# Substitutions in a nanobody against an Armillaria DUF5648 protein

The surface covered by this nanobody lay across strands, a helical stretch and several loops of a DUF5648 domain-containing protein from Armillaria. It mixed aromatic and aliphatic side chains with polar ones. Every complex described here was modeled, and every binding outcome is a prediction rather than a measurement.

Target: MNELANGHWQPEGTAGIVFDHAALSTVPLYAFNHTASASIPKDWYYTTSVSNKATWDKNKNYVDRGVYACMFSNAACGSLPFYTLWDLVHQVHLFTADESECKSVTSVNGGYIEMDIAGYILLLP

Starting nanobody: DVQLVESGGGLVQPGGSLRLSCAASGDTISDDIVGWYRQAPGKQRELVATIFSSGSTSYADSVKGRFTISRDNAKNTVYLQMNSLRPEDTAVYYCNAFYFEGGFPIGRYWGQGTLVTVSS

Predicted starting complex, target first:
């Protein structure tokens, strides 16, 4: 299972290649978070979508962490979807490039919702 | 702003039935994802049932076959019909409604809760 450390969420067991600058038709991966409080669990959100970023910029409860990396905007160079999931129980986001994990958790009785694809990532062999 | 008010809780004997209501005001929740949650004293809040904007539903294993979530968009209300109630169903029941815009959960409205006590 994923572990949230220091307010940062990392893909569950998935290691991937991202870029520190635009290369090979990559786009910025934006990150937002808020830390846990008495009534709100900590949450991280990632997107390559400028329209999604604009929506998130309007929310005062999340901190814009800027461009975290560069990622493919589509399936290129053997990259895989970086799925966005919503945890209905804890009301936080979960990210994974593991399609079988995505299907498994979204098939469980209402535990997770598959949302969109945050970007495309090259998995390390 | 959307306000959610839960009602229909009370004291009931094991095997009995209750219908909870989650009435919304201020805006429609007809396109929202709406969930019923419950929290017993000293326990973590747990998801009981969900109704999606499509009308599809899901249930926790502990209540499947006994509880039914439904939506009446004309009344802007979501119901939880609880049958064959057991002492372990005793909890405060909350509804929550939201929808996504650009991946952001809009709403996250919670009502004040309604107490269900199942005891003989």
């Amino acid at each position: 299972m994923n572990e949230l450390a220091n307010g940062h969420w990392q893909p569950e067991g998935t290691a991937g290649i991202v870029f520190d600058h635009a290369a090979l038709s990559t786009v910025p991966l934006y990150a937002f978070n808020h830390t846990a409080s008495a009534s709100i669990p900590k949450d991280w959100y990632y997107t390559t979508s400028v329209s999604n970023k604009a929506t998130w910029d309007k929310n005062k409860n999340y901190v814009d962490r800027g461009v975290y990396a560069c990622m493919f905007s589509n399936a290129a160079c053997g990259s895989l979807p970086f799925y966005t999931l919503w945890d209905l129980v804890h009301q936080v986001h979960l990210f994974t490039a593991d399609e079988s994990e995505c299907k498994s958790v979204t098939s469980v009785n209402g535990g997770y919702i598959e949302m969109d694809i945050a970007g495309y990532i090259l998995l390390l062999p | 702003d959307v306000q959610l008010v839960e009602s229909g809780g009370g004291l009931v004997q094991p095997g009995g039935s209750l219908r909870l209501s989650c009435a919304a005001s201020g805006d429609t929740i007809s396109d929202d994802i709406v969930g019923w949650y419950r929290q017993a004293p000293g326990k973590q809040r747990e998801l009981v049932a969900t109704i999606f904007s499509s009308g599809s539903t899901s249930y926790a294993d502990s209540v499947k076959g006994r509880f039914t979530i439904s939506r009446d968009n004309a009344k802007n209300t979501v119901y939880l019909q609880m049958n064959s109630l057991r002492p372990e169903d005793t909890a405060v029941y909350y509804c929550n409604a939201f929808y996504f815009e650009g991946g952001f959960p809009i709403g996250r409205y919670w009502g004040q809760g309604t107490l269900v006590t199942v005891s003989s």

Numbering runs sequentially along each chain, with no antibody scheme. At the start, the binder's CDR3 lay over target W56, W86 and H93, while its framework residues Y37 and L47 met the target loop around L88. All substitutions were in the binder, and each mutant was compared with its parent, the best design up to that point.

## T50N/F104E

T50 in CDR2 grazed target L88, and F104 in CDR3 packed against target W56, N59 and Y62. I'd call T50N/F104E a heavy loser for predicted binding. The mutant had no reliable pose. A carboxylate probably made a poor replacement for a ring in that aromatic patch, although T50N may have contributed.

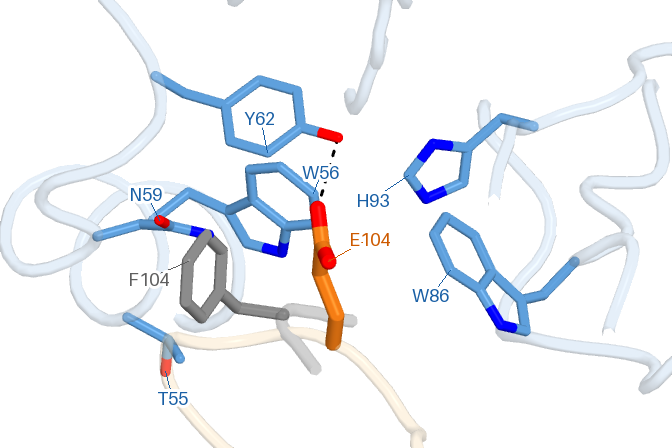
F104E near target W56, N59 and Y62, with the old side chain in gray, the new one in orange and target residues in blue. The close-ups each come from a single predicted structure, whose polar contacts are dashed; the description keeps to bonds found in a majority of the models.

## G102S/G103F

These CDR3 glycines made backbone hydrogen bonds, G102 to target Y45 and W56 and G103 to target H93. After G102S/G103F, the modeled binder held the target about as tightly as the parent, which was retained. S102 hydrogen-bonded to target T55, and F103 packed on target Y45, N52, M115 and D116. The backbone bonds to W56 and H93 survived. There was apparently room for side chains here, but the added contacts brought no net gain.

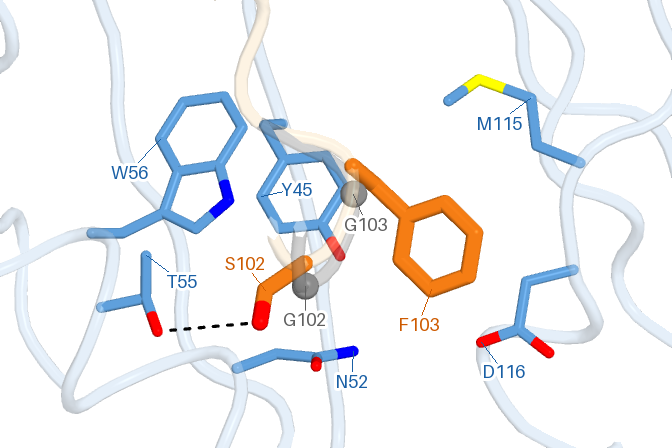
G102S/G103F among target Y45, N52, T55 and M115.

## G103I/P105Y

G103 bonded through its backbone to target H93, and P105, also in CDR3, rested on target W86. After G103I/P105Y, the binder likely bound far more loosely, with no dependable pose predicted. Since position 103 had accommodated phenylalanine, bulk there seemed an insufficient explanation. Isoleucine's branching near the backbone, or the loss of proline's rigidity, could have distorted the loop.

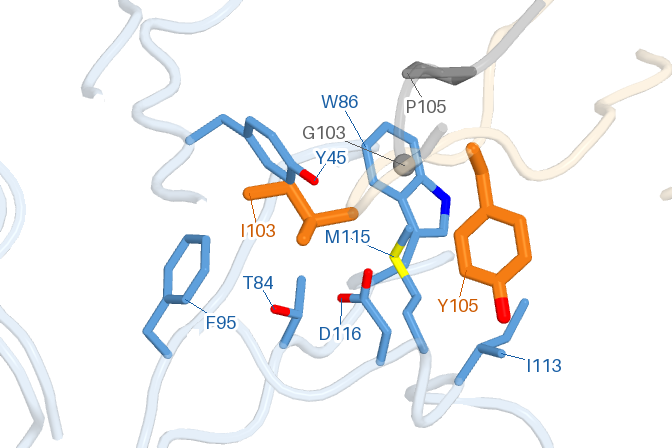
G103I/P105Y laid onto the parent's pose, near target Y45, W86 and M115.

## N96D

N96, at the base of CDR3, hydrogen-bonded to target Q91. When introduced into this binder, N96D severely impaired predicted binding and left the pose undetermined. Aspartate has nearly the shape of asparagine, but lacks its side-chain hydrogen-bond donor and carries a charge that may have been costly to shield from water.

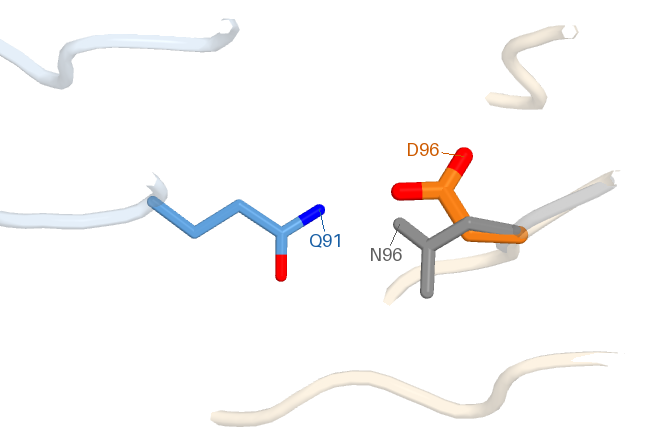
N96D laid onto the parent's pose, beside target Q91.

## F100E

F100 in CDR3 packed against target W86 and M115. Probably, F100E left the binder holding the target much less tightly, and modeling found no convincing pose. This lone substitution suggested that the tryptophan and methionine needed a hydrophobic partner, a role that charged glutamate fills badly.

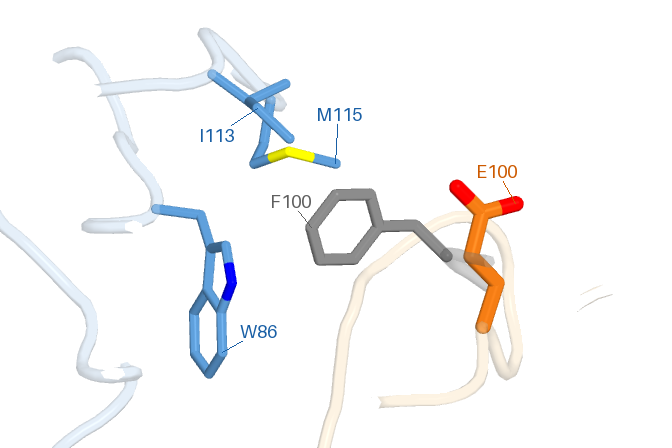
F100E beside target W86, I113 and M115.

## F98M/F100V

F98 in CDR3 lay against target W86 and L88, and F100 against target W86 and M115. I'd call F98M/F100V a loser by a wide predicted margin. No trustworthy pose emerged. Both replacements were hydrophobic, so the size or flatness of at least one ring probably mattered as well.

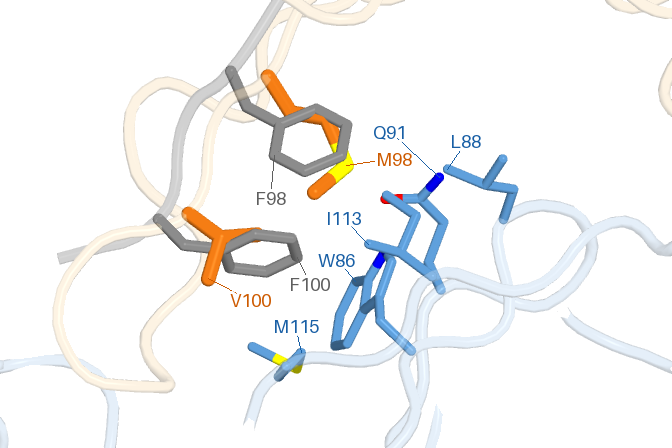
F98M/F100V around target W86, L88 and M115.

## N96D/F104Y

N96 bonded to target Q91, while F104 sat against target W56, N59 and Y62. After N96D/F104Y, the binder was predicted to hold on more loosely than the parent. Y104 kept the same neighbors and D96 still bonded to Q91, but binder Y37 lost its own bond to Q91. The aspartate was the likelier culprit, given its result alone. The contacts did not explain why the pair fared less badly.

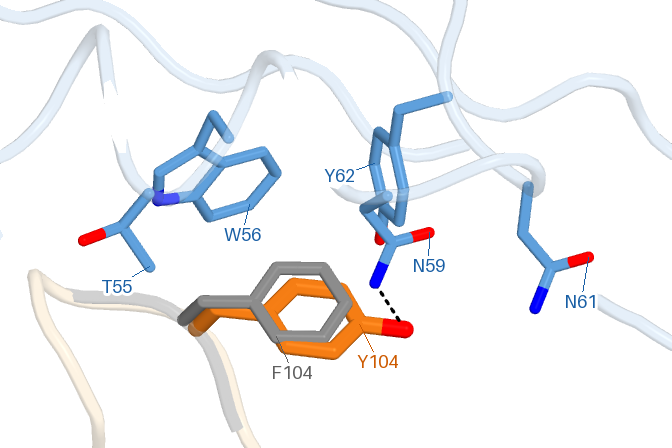
F104Y against target W56, N59 and Y62.

## F98Y

F98 packed on target W86 and L88. After F98Y, the binder likely bound tighter in the model, and this mutant became the parent. Y98 hydrogen-bonded to W86 and packed on both W86 and target Q91. Tyrosine presumably suited the spot because it preserved the ring while adding a hydroxyl where the hydrophobic surface met polar groups.

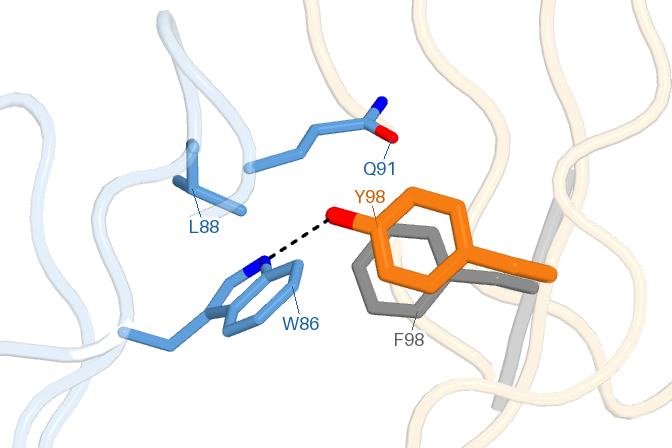
F98Y with target W86, L88 and Q91.

## T50V/G102N

T50 only brushed target L88, and the G102 backbone bonded to target W56. When introduced into this binder, T50V/G102N had essentially no effect on predicted binding, so neither was kept. V50 made no lasting contact. N102 preserved the backbone bond, packed on target N52 and T55, and hydrogen-bonded to T55. As with serine earlier, reaching this helix gave no net benefit, though T50V could have masked one.

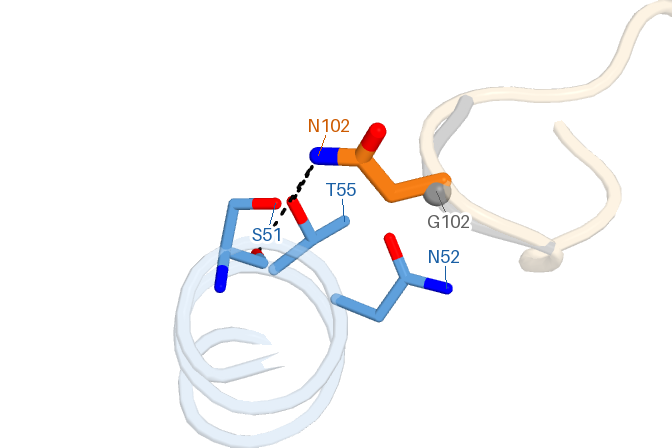
G102N beside target S51, N52 and T55.

## F52E/Y98F

F52 in CDR2 covered target L88 and I113, and Y98 bonded to target W86 and packed on target Q91. Probably, F52E/Y98F left the binder gripping the target far less tightly in the model. E52 scarcely reached I113, and F98 lacked the hydrogen bond. Binder Y37 also lost its bond to Q91, and binder L47 its packing on target V89. Undoing F98Y plausibly explained part of the drop, and placing a charge by aliphatic side chains the rest.

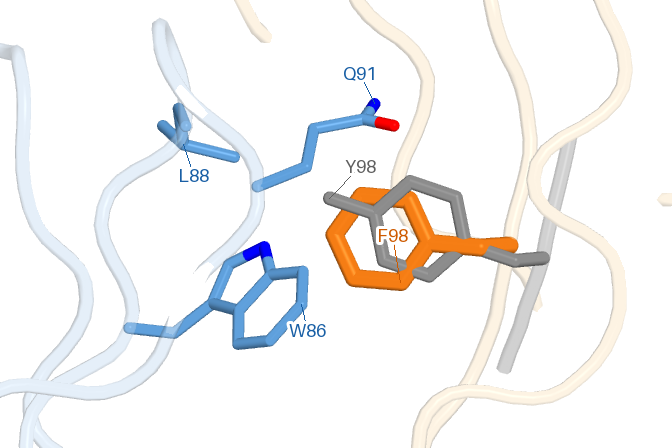
Y98F with target W86, L88 and Q91.

## G103D/F104L

G103 offered only its backbone, to target H93, and F104 packed on target W56, N59 and Y62. I'd call G103D/F104L a predicted winner, and both substitutions were carried forward.

D103 kept the H93 bond, added hydrogen bonds to target Y45 and the backbone of target D116, and packed on target M115. L104 retained phenylalanine's partners, while binder P105 gained packing on W56 and H93. These gains apparently outweighed the like charge of nearby D116 and the lost bonds from binder G102 to W56 and binder K64 to target N109. Aspartate may have anchored the loop while the smaller leucine let it settle, but neither was tried alone.

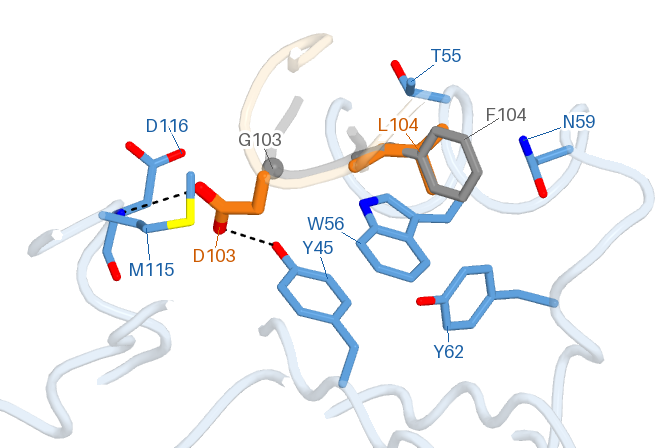
G103D/F104L among target Y45, W56, Y62 and D116.

## F100A/D103E

F100 packed on target W86 and M115, and D103 bonded to target Y45, H93 and D116. After F100A/D103E, the binder was expected to hold on far more loosely than the parent, and no credible pose was found. Alanine removed a ring whose earlier replacements had also fared badly. The longer glutamate may additionally have overshot aspartate's partners.

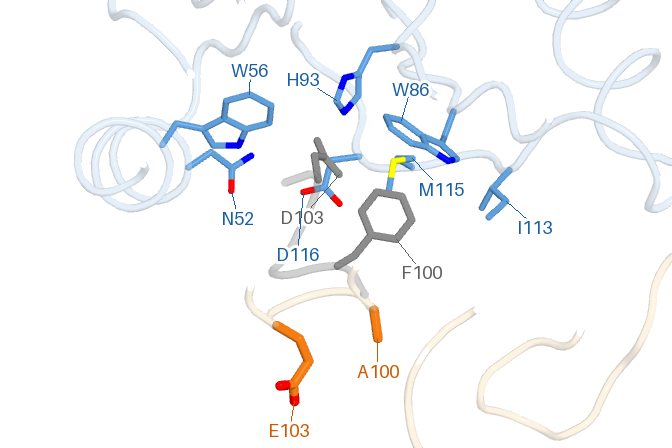
F100A/D103E laid onto the parent's pose, near target W86, H93, M115 and D116.

## Y59F/G102N

Y59 in CDR2 had no persistent target contact, and G102 now just skimmed target M115. After Y59F/G102N, the modeled binder likely bound tighter, and it became the new parent. F59 lightly touched target N109. N102 packed on target N52 and T55, bonded to T55 and restored the backbone bond to target W56.

G102N had been part of a neutral mutant when that backbone bond was still intact, so its value may have depended on the surrounding loop. A contribution from Y59F could not be excluded.

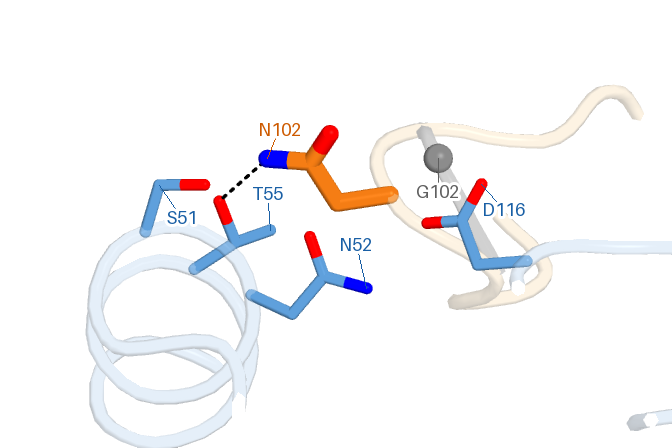
G102N near target S51, N52, T55 and D116.

## N102D/R108F

N102 engaged target N52, T55 and W56. R108 in CDR3, which had begun against target W86, now hydrogen-bonded to target Y62 and the backbone of target Q91. When introduced into this binder, N102D/R108F sharply impaired predicted binding. D102 made no steady contact, F108 merely packed on W86, and binder D103 lost its bonds to target Y45 and D116. Adjacent aspartates may have repelled each other, and phenylalanine could not replace arginine's hydrogen bonds.

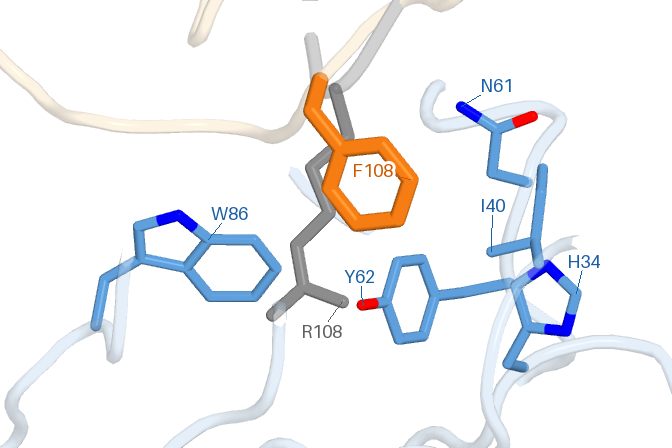
R108F near target I40, Y62 and W86, with the parent laid onto the mutant's pose.

## F52Y/L104P

F52 rested on target L88 and I113, and L104 on target T55, W56, N59 and Y62. Probably, F52Y/L104P left the binder attached much less tightly, as no pose was predicted with confidence. Proline would have shortened the side chain and constrained the backbone just before binder P105. The added hydroxyl at position 52 might also have suited its aliphatic neighbors poorly.

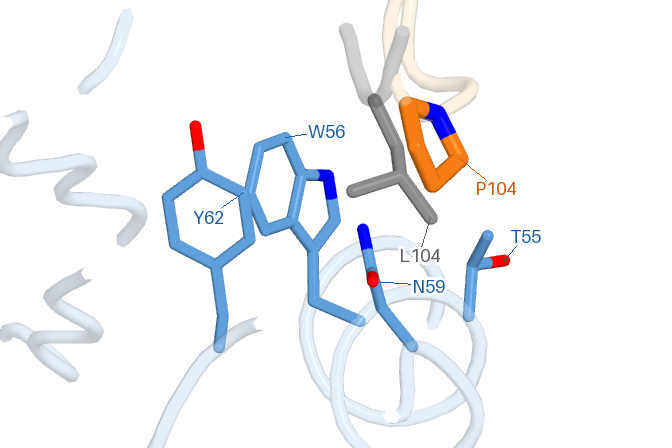
L104P beside target T55, W56, N59 and Y62.

## N102G/R108Y

N102 bonded to target T55 and W56, and R108 to target Y62 and Q91. I'd call N102G/R108Y a loser, with a large predicted cost. G102 only grazed target M115, and Y108 made faint contact with target H34, I40 and Q91. Glycine had served at position 102 in earlier parents, so losing the arginine probably mattered, though it was never replaced alone.

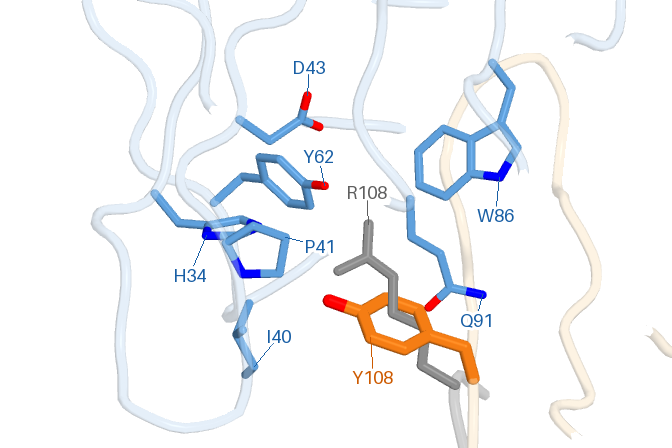
R108Y among target H34, I40, Y62 and Q91.

## L104R

L104 packed against target T55, W56, N59 and Y62. After L104R, the binder was predicted to hold on far more loosely than the parent. The pose shifted, with R104 bonding to Y62 and packing on Y62 and target W86. Binder P105 left W56, binder E101 left T55, and binder R108 lost its bond to Y62. The long, charged side chain seemingly could not occupy leucine's place, and its new bond did not repay the disruption.

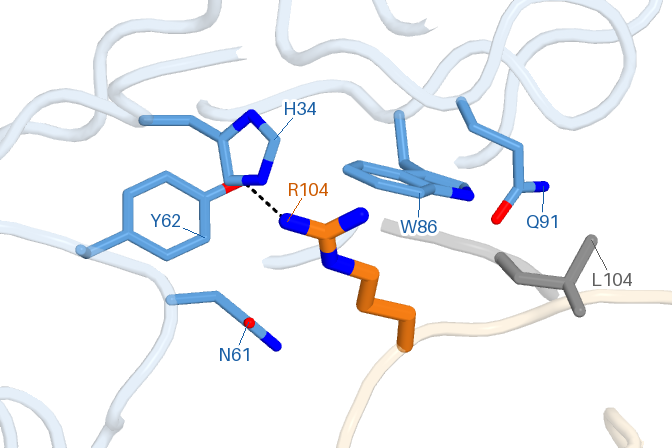
L104R near target Y62, W86 and Q91, with the parent laid onto the mutant's pose.

## The final design and what the target wants

The best design combined Y59F/F98Y/G102N/G103D/F104L. It had a confidently modeled interface and was predicted to bind far better than the starting nanobody.

Final nanobody: DVQLVESGGGLVQPGGSLRLSCAASGDTISDDIVGWYRQAPGKQRELVATIFSSGSTSFADSVKGRFTISRDNAKNTVYLQMNSLRPEDTAVYYCNAYYFENDLPIGRYWGQGTLVTVSS

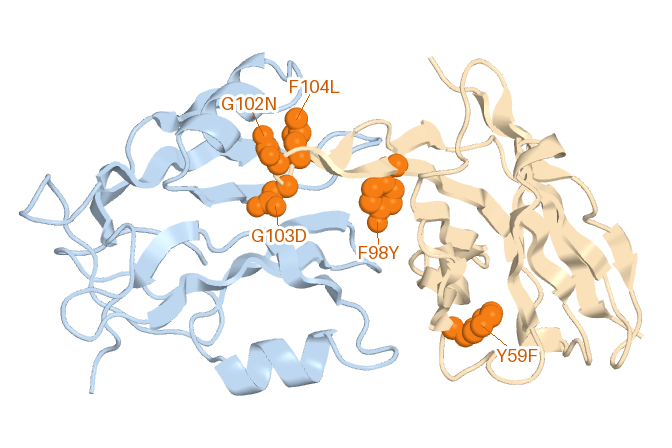
The final complex, with the target in pale blue, the binder in pale orange and the side chains changed from the start as orange spheres.

The predictions favored aromatic rings around target W86: tyrosine at binder position 98, the only gain traced to a single substitution, and phenylalanine at 100. They also favored keeping binder F52 over target L88 and I113, and binder Y37 and neutral N96 at target Q91.

Farther along CDR3, the preferred combination was asparagine at 102 for target T55 and W56, aspartate at 103 for target Y45 and the D116 backbone, and leucine at 104 against target W56 and Y62. Binder P105 and R108 completed this arrangement. Support for these choices, as for F52 and F59, came from paired substitutions.

The predictions argued most directly against glutamate at 100, aspartate at 96 and arginine at 104. Mutants with small residues at 100, glutamate or proline at 104, or rings at 108 also fared badly, though each carried a second change. Overall, the models favored a charge with hydrogen-bond partners ready for it, and disfavored one in place of hydrophobic packing.